# A nanobody interface on FtsQ

FtsQ is a bacterial cell division protein, and our target is a version from Hymenobacteraceae, possibly a single domain of it. The site consists mostly of β-strands and neighbouring loops, with a mix of hydrophobic, polar and charged residues.

Target sequence: MLTRNGVQPLIGTKKGEIDLKRLEMRIKSHKFVREAQVSRDLEGNINVFIQQNRPIARVLSATKDVYLDEEGNQLPLSQLYTAHVIPVTIDAALTSGTKTFFQDSVGVPYLHLLKFIEKDPFWGAQLAHMHIDGKGKVSFLTQVGDQQIEIGKPARFEEKLRKLFIFYREVLPVTGWEKYSRLNVEYKDQIICE

Starting nanobody: EVQLLESGGGEVQPGGSLRLSCAASGFTIRGYFMSWYRQAPGKQREWVSVIRSATQTLYAESVKGRFTISRDNAKNTLYLQMSSLRAEDTAVYYCTSVSRSASWSSGGGDYWGQGTLVTVKP

Predicted structure:
């Protein structure tokens, strides 16, 4: 289940103050919960505010998969639900398994890119797999059109993806969505198509 | 019941070639991103290659130009053609599925085979 930001009140539960503290502590103990507040209103209803660590990607470079949240923390997979997020692979030459890669200065730019993709309606739907090679360059495989997209390092990724979006909107409908199998947008003011 | 069965491993000399196969059953590989991973003794598992179609392939830098991933949808089988093998390619090779939407009910996600051993010896 993709967790949502916001408030989820538990209306109708009437418990003592001790029970509210215990409930808050149990909610906070879940790995996807960043913050929880439990309160009682004047009518005796229990209100619960939950802020969750939201999975934005699934990292496939270790002995088992982990989700990555928006802060770069690794989260375990859930038996209750499957998050619908982009899979990420990282070449072993770049990192040999540090759990803090996406929180370190080398890896943070990739976290920013993943956060952008997760929130962008078009790229969030089109980009189906992200790979970071041994030189730190990023490639994607697409959902539609059978393409490989190469952006180089993540620097200026918004500019690169905006340029490519224009290409998708203005060029591919005319030439055909499967005309090109490889699209490189690494360099300023050009798109290399093959 | 989803199963992935690797085969084709063995012992080869440096510079030699092998072709690995991964037969899938219980789901259709068409439309999935299928991957090869490998794990050398005492090391963490590392990604080798991924494919969804002839034009959607990616390779680890260490194997580019030497390994070719392919698939036969009619046989529901994934392949890894390995050439110019080196001692550092010695590992157990695993195939797996890769899905953006891994679901407990439909065969996406983390299906892994048992592996096939490749040993490169002088």
């Amino acid at each position: 289940m993709l967790t949502r930001n916001g408030v989820q009140p538990l209306i109708g539960t009437k418990k003592g103050e001790i029970d509210l503290k215990r409930l808050e502590m149990r909610i906070k103990s879940h790995k996807f919960v960043r913050e929880a507040q439990v309160s009682r209103d004047l009518e005796g209803n229990i209100n619960v505010f939950i802020q969750q660590n939201r999975p934005i990607a699934r990292v496939l470079s270790a002995t088992k998969d982990v989700y990555l949240d928006e802060e770069g923390n690794q989260l375990p997979l859930s038996q209750l639900y499957t998050a619908h997020v982009i899979p990420v692979t990282i070449d072993a030459a770049l990192t040999s398994g540090t759990k803090t890669f996406f929180q370190d200065s080398v890896g943070v730019p990739y976290l920013h890119l993943l956060k952008f993709i997760e929130k962008d309606p078009f790229w969030g739907a089109q980009l189906a797999h992200m790979h970071i090679d041994g030189k730190g360059k990023v490639s994607f495989l697409t959902q539609v059109g059978d393409q490989q997209i190469e952006i180089g390092k993540p620097a200026r990724f918004e500019e690169k993806l905006r340029k490519l979006f224009i290409f998708y909107r203005e060029v591919l409908p005319v030439t055909g969505w499967e005309k090109y199998s490889r699209l490189n947008v690494e360099y300023k003011d050009q798109i290399i198509c093959e | 019941e989803v199963q992935l069965l690797e085969s084709g491993g063995g012992e080869v000399q440096p510079g030699g070639s092998l072709r690995l196969s991964c037969a899938a059953s219980g789901f259709t590989i068409r439309g999935y991103f299928m991957s090869w991973y490998r794990q050398a003794p005492g090391k963490q598992r590392e990604w080798v290659s991924v494919i969804r179609s002839a034009t959607q392939t990616l390779y680890a830098e260490s194997v580019k130009g030497r390994f070719t991933i392919s698939r036969d949808n009619a046989k529901n089988t994934l392949y890894l053609q390995m050439s110019s093998l080196r001692a550092e390619d010695t590992a157990v090779y695993y195939c797996t599925s890769v899905s953006r939407s891994a679901s407990w009910s439909s065969g996406g996600g983390d299906y892994w085979g048992q592996g096939t051993l490749v040993t490169v010896k002088p």

Numbering runs sequentially along each chain, without an antibody scheme. All structures and binding outcomes here are computer predictions, not measurements. Each mutant changes nanobody residues in the best design so far, the incumbent, and is compared with it.

## CDR3 and the target's strands

The first mutant has glutamine in place of both Val98 and Ala102 in CDR3, and its predicted affinity is far lower. Val98 originally rests on target Leu60 and Pro87, while Ala102 only grazes the surface. A polar amide plausibly suits that hydrophobic patch poorly, but the mutant has no reliable pose to inspect.

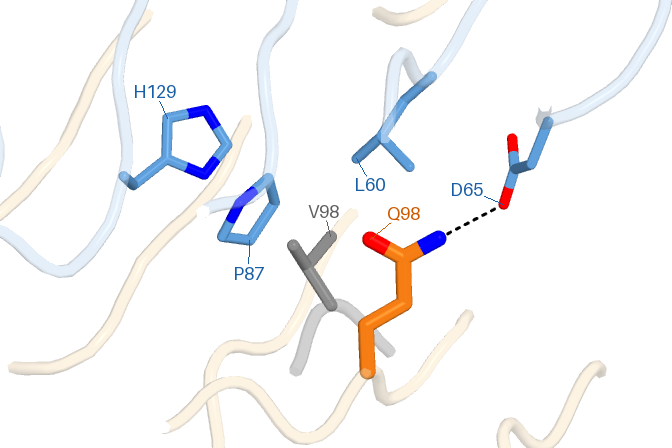
Glutamine in place of Val98 near target Leu60 and Pro87, with the old side chain gray, the new one orange and target residues blue. In every panel, a dashed line is a polar contact in that particular model; some don't hold up in repeat predictions, and the text doesn't count them.

## CDR2 and the target's loops

Arginine in place of Thr55 in CDR2, with glycine in place of Trp104 in CDR3, is predicted to boost binding. Threonine hydrogen-bonds to the backbone of target Asp146. Arginine instead lies along target Asp146 and Ser181 and reaches the backbone of Glu178 and Tyr180. Those new bonds may outweigh the loss of tryptophan's contact with target Tyr81, though neither change is tested alone. This mutant becomes the incumbent.

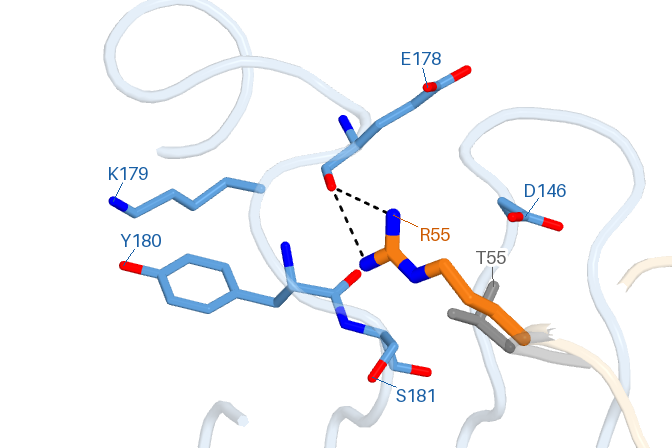
Arginine in place of Thr55, near target Asp146, Glu178 and Tyr180.

With lysine in place of Arg55 and isoleucine in place of CDR3's Arg100, the design underperforms in silico. Lysine still lies against target Asp146 and Ser181 but loses both bonds to the backbone, while position 100 stays marginal. Positive charge alone seems a poor substitute for arginine's broad, hydrogen-bonding guanidinium group.

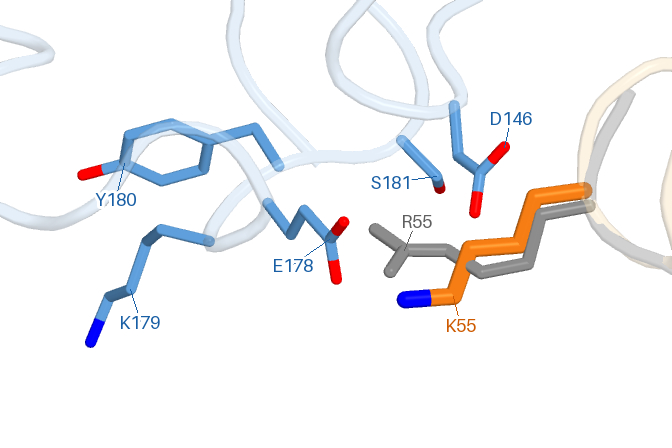
Lysine in place of Arg55, near target Asp146, Glu178 and Tyr180.

Glycine in place of both Arg55 and Ala102 is expected to reduce affinity sharply. No dependable pose emerges. Ala102 hardly meets the target, so losing arginine's contacts is the likelier cause.

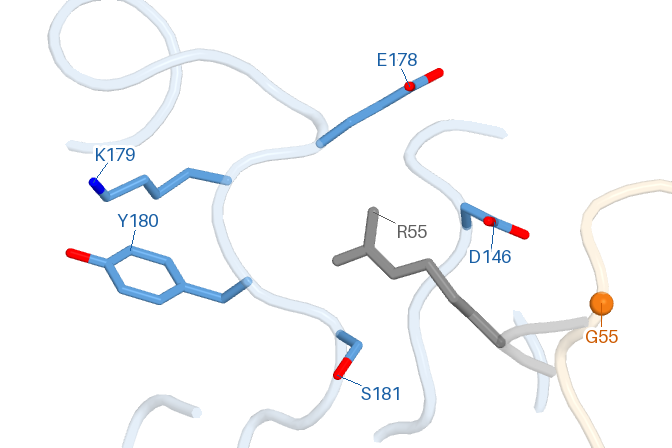
Glycine in place of Arg55, laid onto the incumbent's pose near target Asp146, Glu178 and Tyr180.

Glutamine in place of Arg52 and leucine in place of Gln56, both in CDR2, plus tyrosine in place of CDR3's Ser106, are predicted to be very harmful. In the incumbent, Arg52 bonds to the target backbone at Thr142 and Gln143, and Gln56 at Thr142 and Gln147. Gln52 falls short, and leucine keeps the packing but has no polar group to offer. Position 106 makes no lasting contact either way, which points to the lost hydrogen bonds.

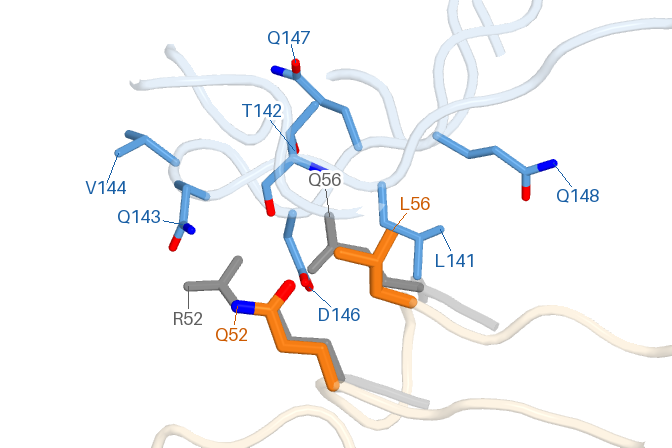
Leucine in place of Gln56 and glutamine in place of Arg52, near target Thr142, Gln143 and Gln147.

## The strand surface and its borders

Predicted affinity is much lower with tyrosine in place of CDR2's Leu58 and alanine in place of Val98. Tyrosine keeps leucine's contacts with target His131 and Leu141 and adds others, including hydrogen bonds to Ser139 and the Phe140 backbone. Alanine, however, largely gives up target Leu60 and Pro87. That loss may dominate, but tyrosine's own effect remains unknown.

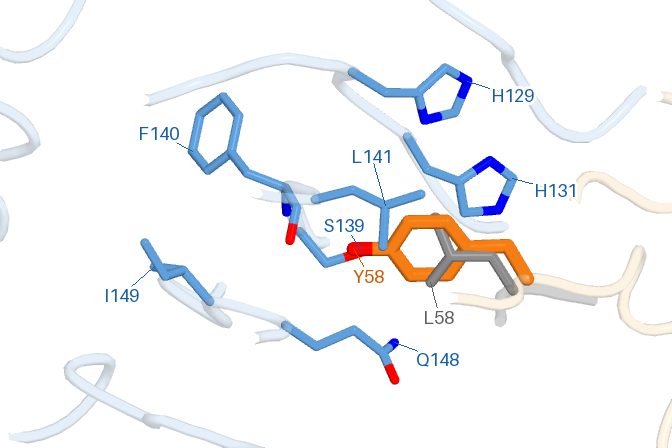
Tyrosine in place of Leu58, near target His131, Ser139 and Leu141.

A mutant with arginine in place of Gln56, tyrosine in place of Arg100 and histidine in place of Ser101 underperforms badly in silico. It cannot be placed on the target with confidence. The two original CDR3 residues only brush the surface, so suspicion falls on replacing glutamine's well-connected amide with a longer, charged group.

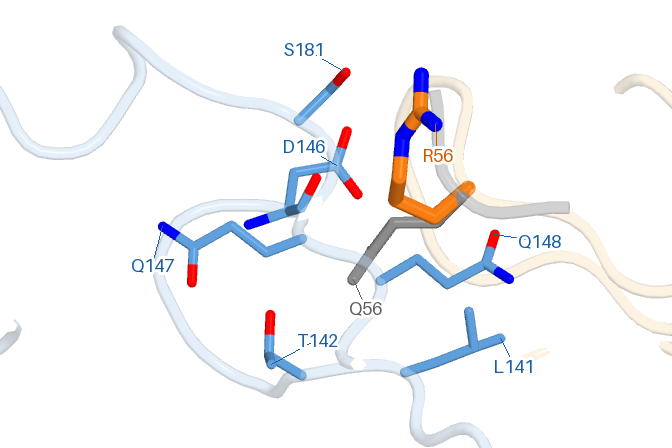
Arginine in place of Gln56, near target Leu141, Thr142 and Gln147.

Methionine in place of Phe33 in CDR1, alanine in place of Thr57 in CDR2 and arginine in place of Asp110 in CDR3 are together predicted to be harmless, with no clear gain. The charge reversal trades a salt bridge to target Arg58 for one to Asp65, leaving a like charge nearby either way. Methionine retains target His129 but exchanges Ala128 and Leu141 for Pro87, and alanine's backbone bonds to target Gln148. Gains and losses appear to cancel, and the incumbent stays.

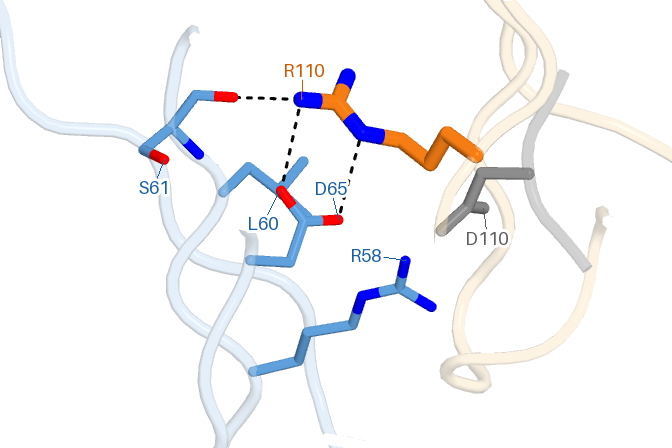
Arginine in place of Asp110 near target Arg58 and Asp65, with the old binder laid onto the new pose.

## Around target Thr142 and Asp146

Asparagine in place of both Arg55 and Gln56 is predicted to diminish binding greatly. Asn55 scarcely reaches target Asp146, and Asn56 retains only its contact with target Leu141. Although polar, asparagine is probably too short to make the original hydrogen bonds.

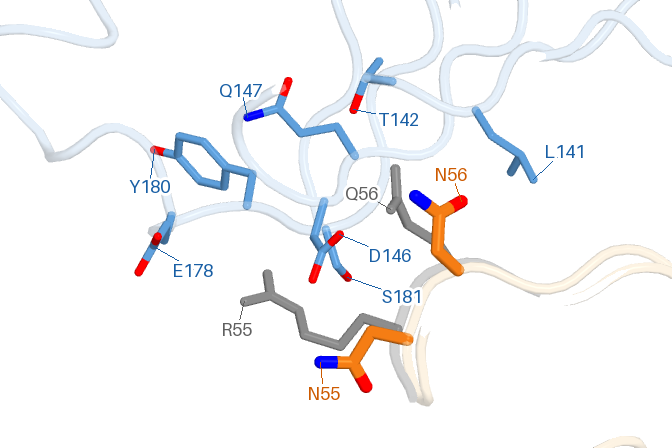
Asparagine in place of Arg55 and Gln56, near target Thr142, Asp146 and Tyr180.

Lysine in place of Arg52, threonine in place of Arg55 and isoleucine in place of Thr57 are expected to reduce affinity. Threonine recovers its bond to the backbone of target Asp146, and position 57 remains peripheral. The hydrogen bonds of both arginines disappear, as does one from nanobody Ser53 to target Asp146, which likely explains the decline.

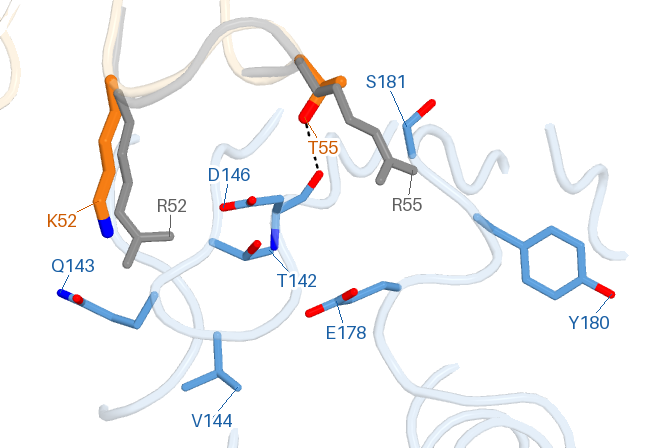
Threonine in place of Arg55 and lysine in place of Arg52, near target Gln143, Asp146 and Tyr180.

Predicted affinity is lower with lysine in place of Arg52, proline in place of Thr57 and glycine in place of Ala102. Positions 57 and 102 touch the target only lightly before and after. Lysine again misses the backbone of target Thr142 and Gln143, and the bond from nanobody Ser53 is again lost, suggesting that Arg52 matters even with Arg55 present.

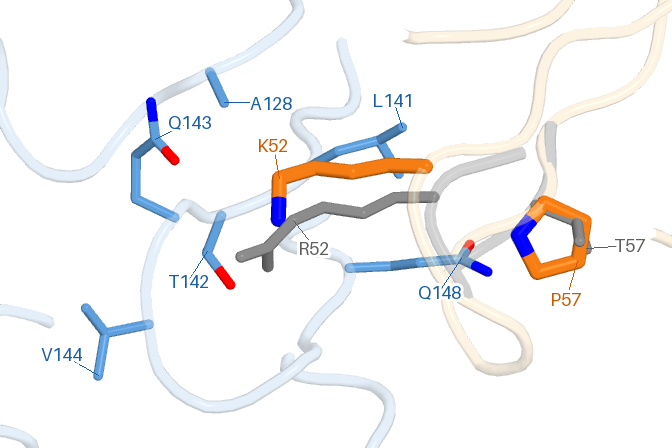
Lysine in place of Arg52 and proline in place of Thr57, near target Thr142, Gln143 and Gln148.

## CDR1 and its neighbouring loops

The mutant with isoleucine in place of Phe33 and glycine in place of both Ala102 and Asp110 outperforms the incumbent in silico. Isoleucine keeps only target Ala128 among phenylalanine's partners, and Gly110 sheds both the salt bridge to target Arg58 and the repulsion from Asp65. Hydrogen bonds appear from Arg52 and the Gly102 backbone to target Gln143, and from the Arg55 and Thr57 backbones to target Gln148. Smaller side chains may let the loops settle more closely. All three changes are carried forward, with none singled out as the cause.

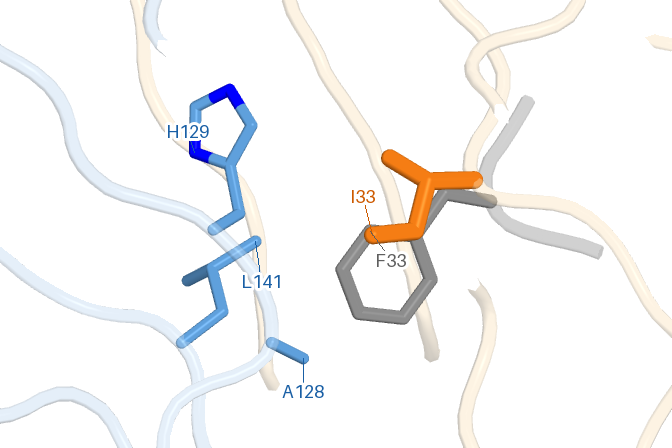
Isoleucine in place of Phe33, near target Ala128, His129 and Leu141.

Phenylalanine in place of Ile33, with proline in place of Arg55, is predicted to be severely harmful. The aromatic ring regains its earlier contacts. Proline merely rests on target Asp146, losing the salt bridge that arginine now makes there and all of its hydrogen bonds. This loss, perhaps compounded by proline's rigid backbone, is the likely cost.

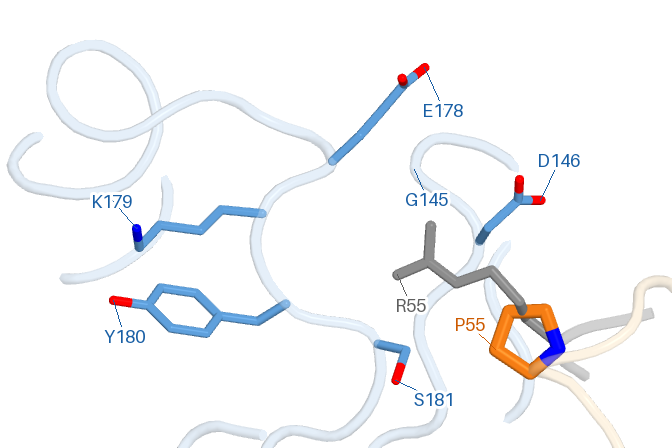
Proline in place of Arg55, near target Asp146, Glu178 and Tyr180.

## Around target Leu60 and Pro87

Leucine in place of Arg52, methionine in place of Val98 and phenylalanine in place of Arg100 are expected to reduce affinity greatly. The pose shifts, and leucine sits on target Ala128, His129 and Leu141 without arginine's hydrogen bonds. Methionine keeps valine's partners and adds target Arg58, while position 100 stays unengaged. Extra hydrophobic contact apparently cannot replace the polar anchor.

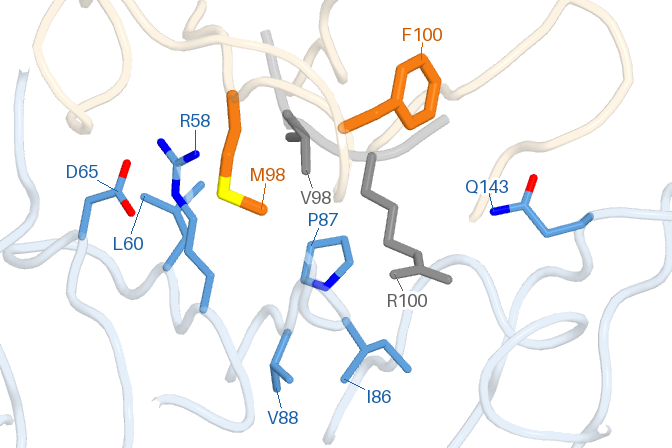
Methionine in place of Val98 and phenylalanine in place of Arg100, shown with target Arg58, Leu60 and Pro87.

Aspartate in place of Val98 and threonine in place of its neighbour Ser99 are predicted to diminish binding. Aspartate keeps target Pro87 but loses Leu60, and nanobody Gly102 loses its bond to target Gln143. Position 99 hardly participates, so a charge beside the hydrophobic patch is the more plausible problem.

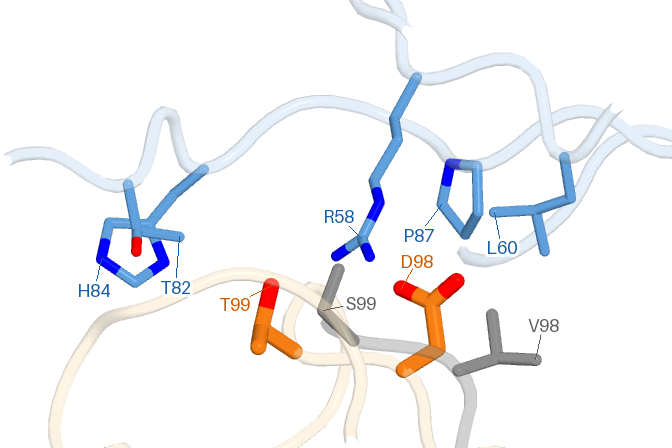
Aspartate in place of Val98 and threonine in place of Ser99, near target Arg58, Leu60 and Pro87.

## The whole interface

The best design has isoleucine in place of Phe33, arginine in place of Thr55, and glycine in place of Ala102, Trp104 and Asp110. Its predicted affinity is far higher than the starting nanobody's, and its interface is modelled with confidence.

Final sequence: EVQLLESGGGEVQPGGSLRLSCAASGFTIRGYIMSWYRQAPGKQREWVSVIRSARQTLYAESVKGRFTISRDNAKNTLYLQMSSLRAEDTAVYYCTSVSRSGSGSSGGGGYWGQGTLVTVKP

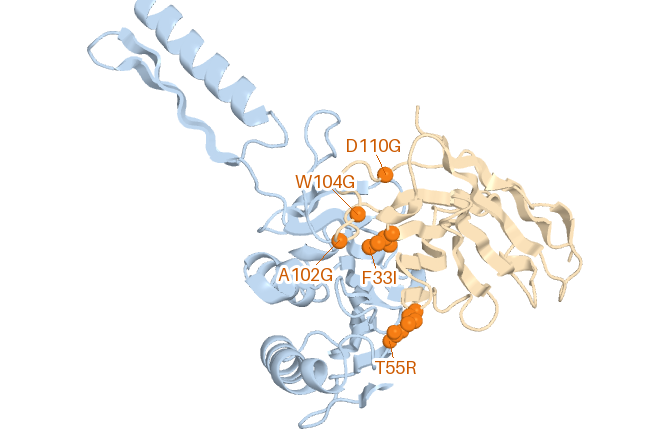
The final complex, with the target pale blue, the nanobody pale orange and side chains that differ from the start as orange spheres.

The predictions favor a CDR2 whose long polar side chains reach the target's backbone: arginine at 52 and 55, and glutamine at 56. They also favor compact, hydrophobic valine at 98, against target Leu60 and Pro87. Nanobody Leu58 and the framework residues Tyr37 and Trp47 cover the strands, although the latter two are never varied. Isoleucine at 33 and glycines at 102, 104 and 110 are favored in the combinations tried.

The changes to avoid, by these predictions, are lysine at 52 or 55, shorter or nonpolar residues at 52, 55 or 56, arginine at 56, and polar or differently sized residues at 98. Because every mutant combines changes, each of these preferences is an inference from recurring patterns.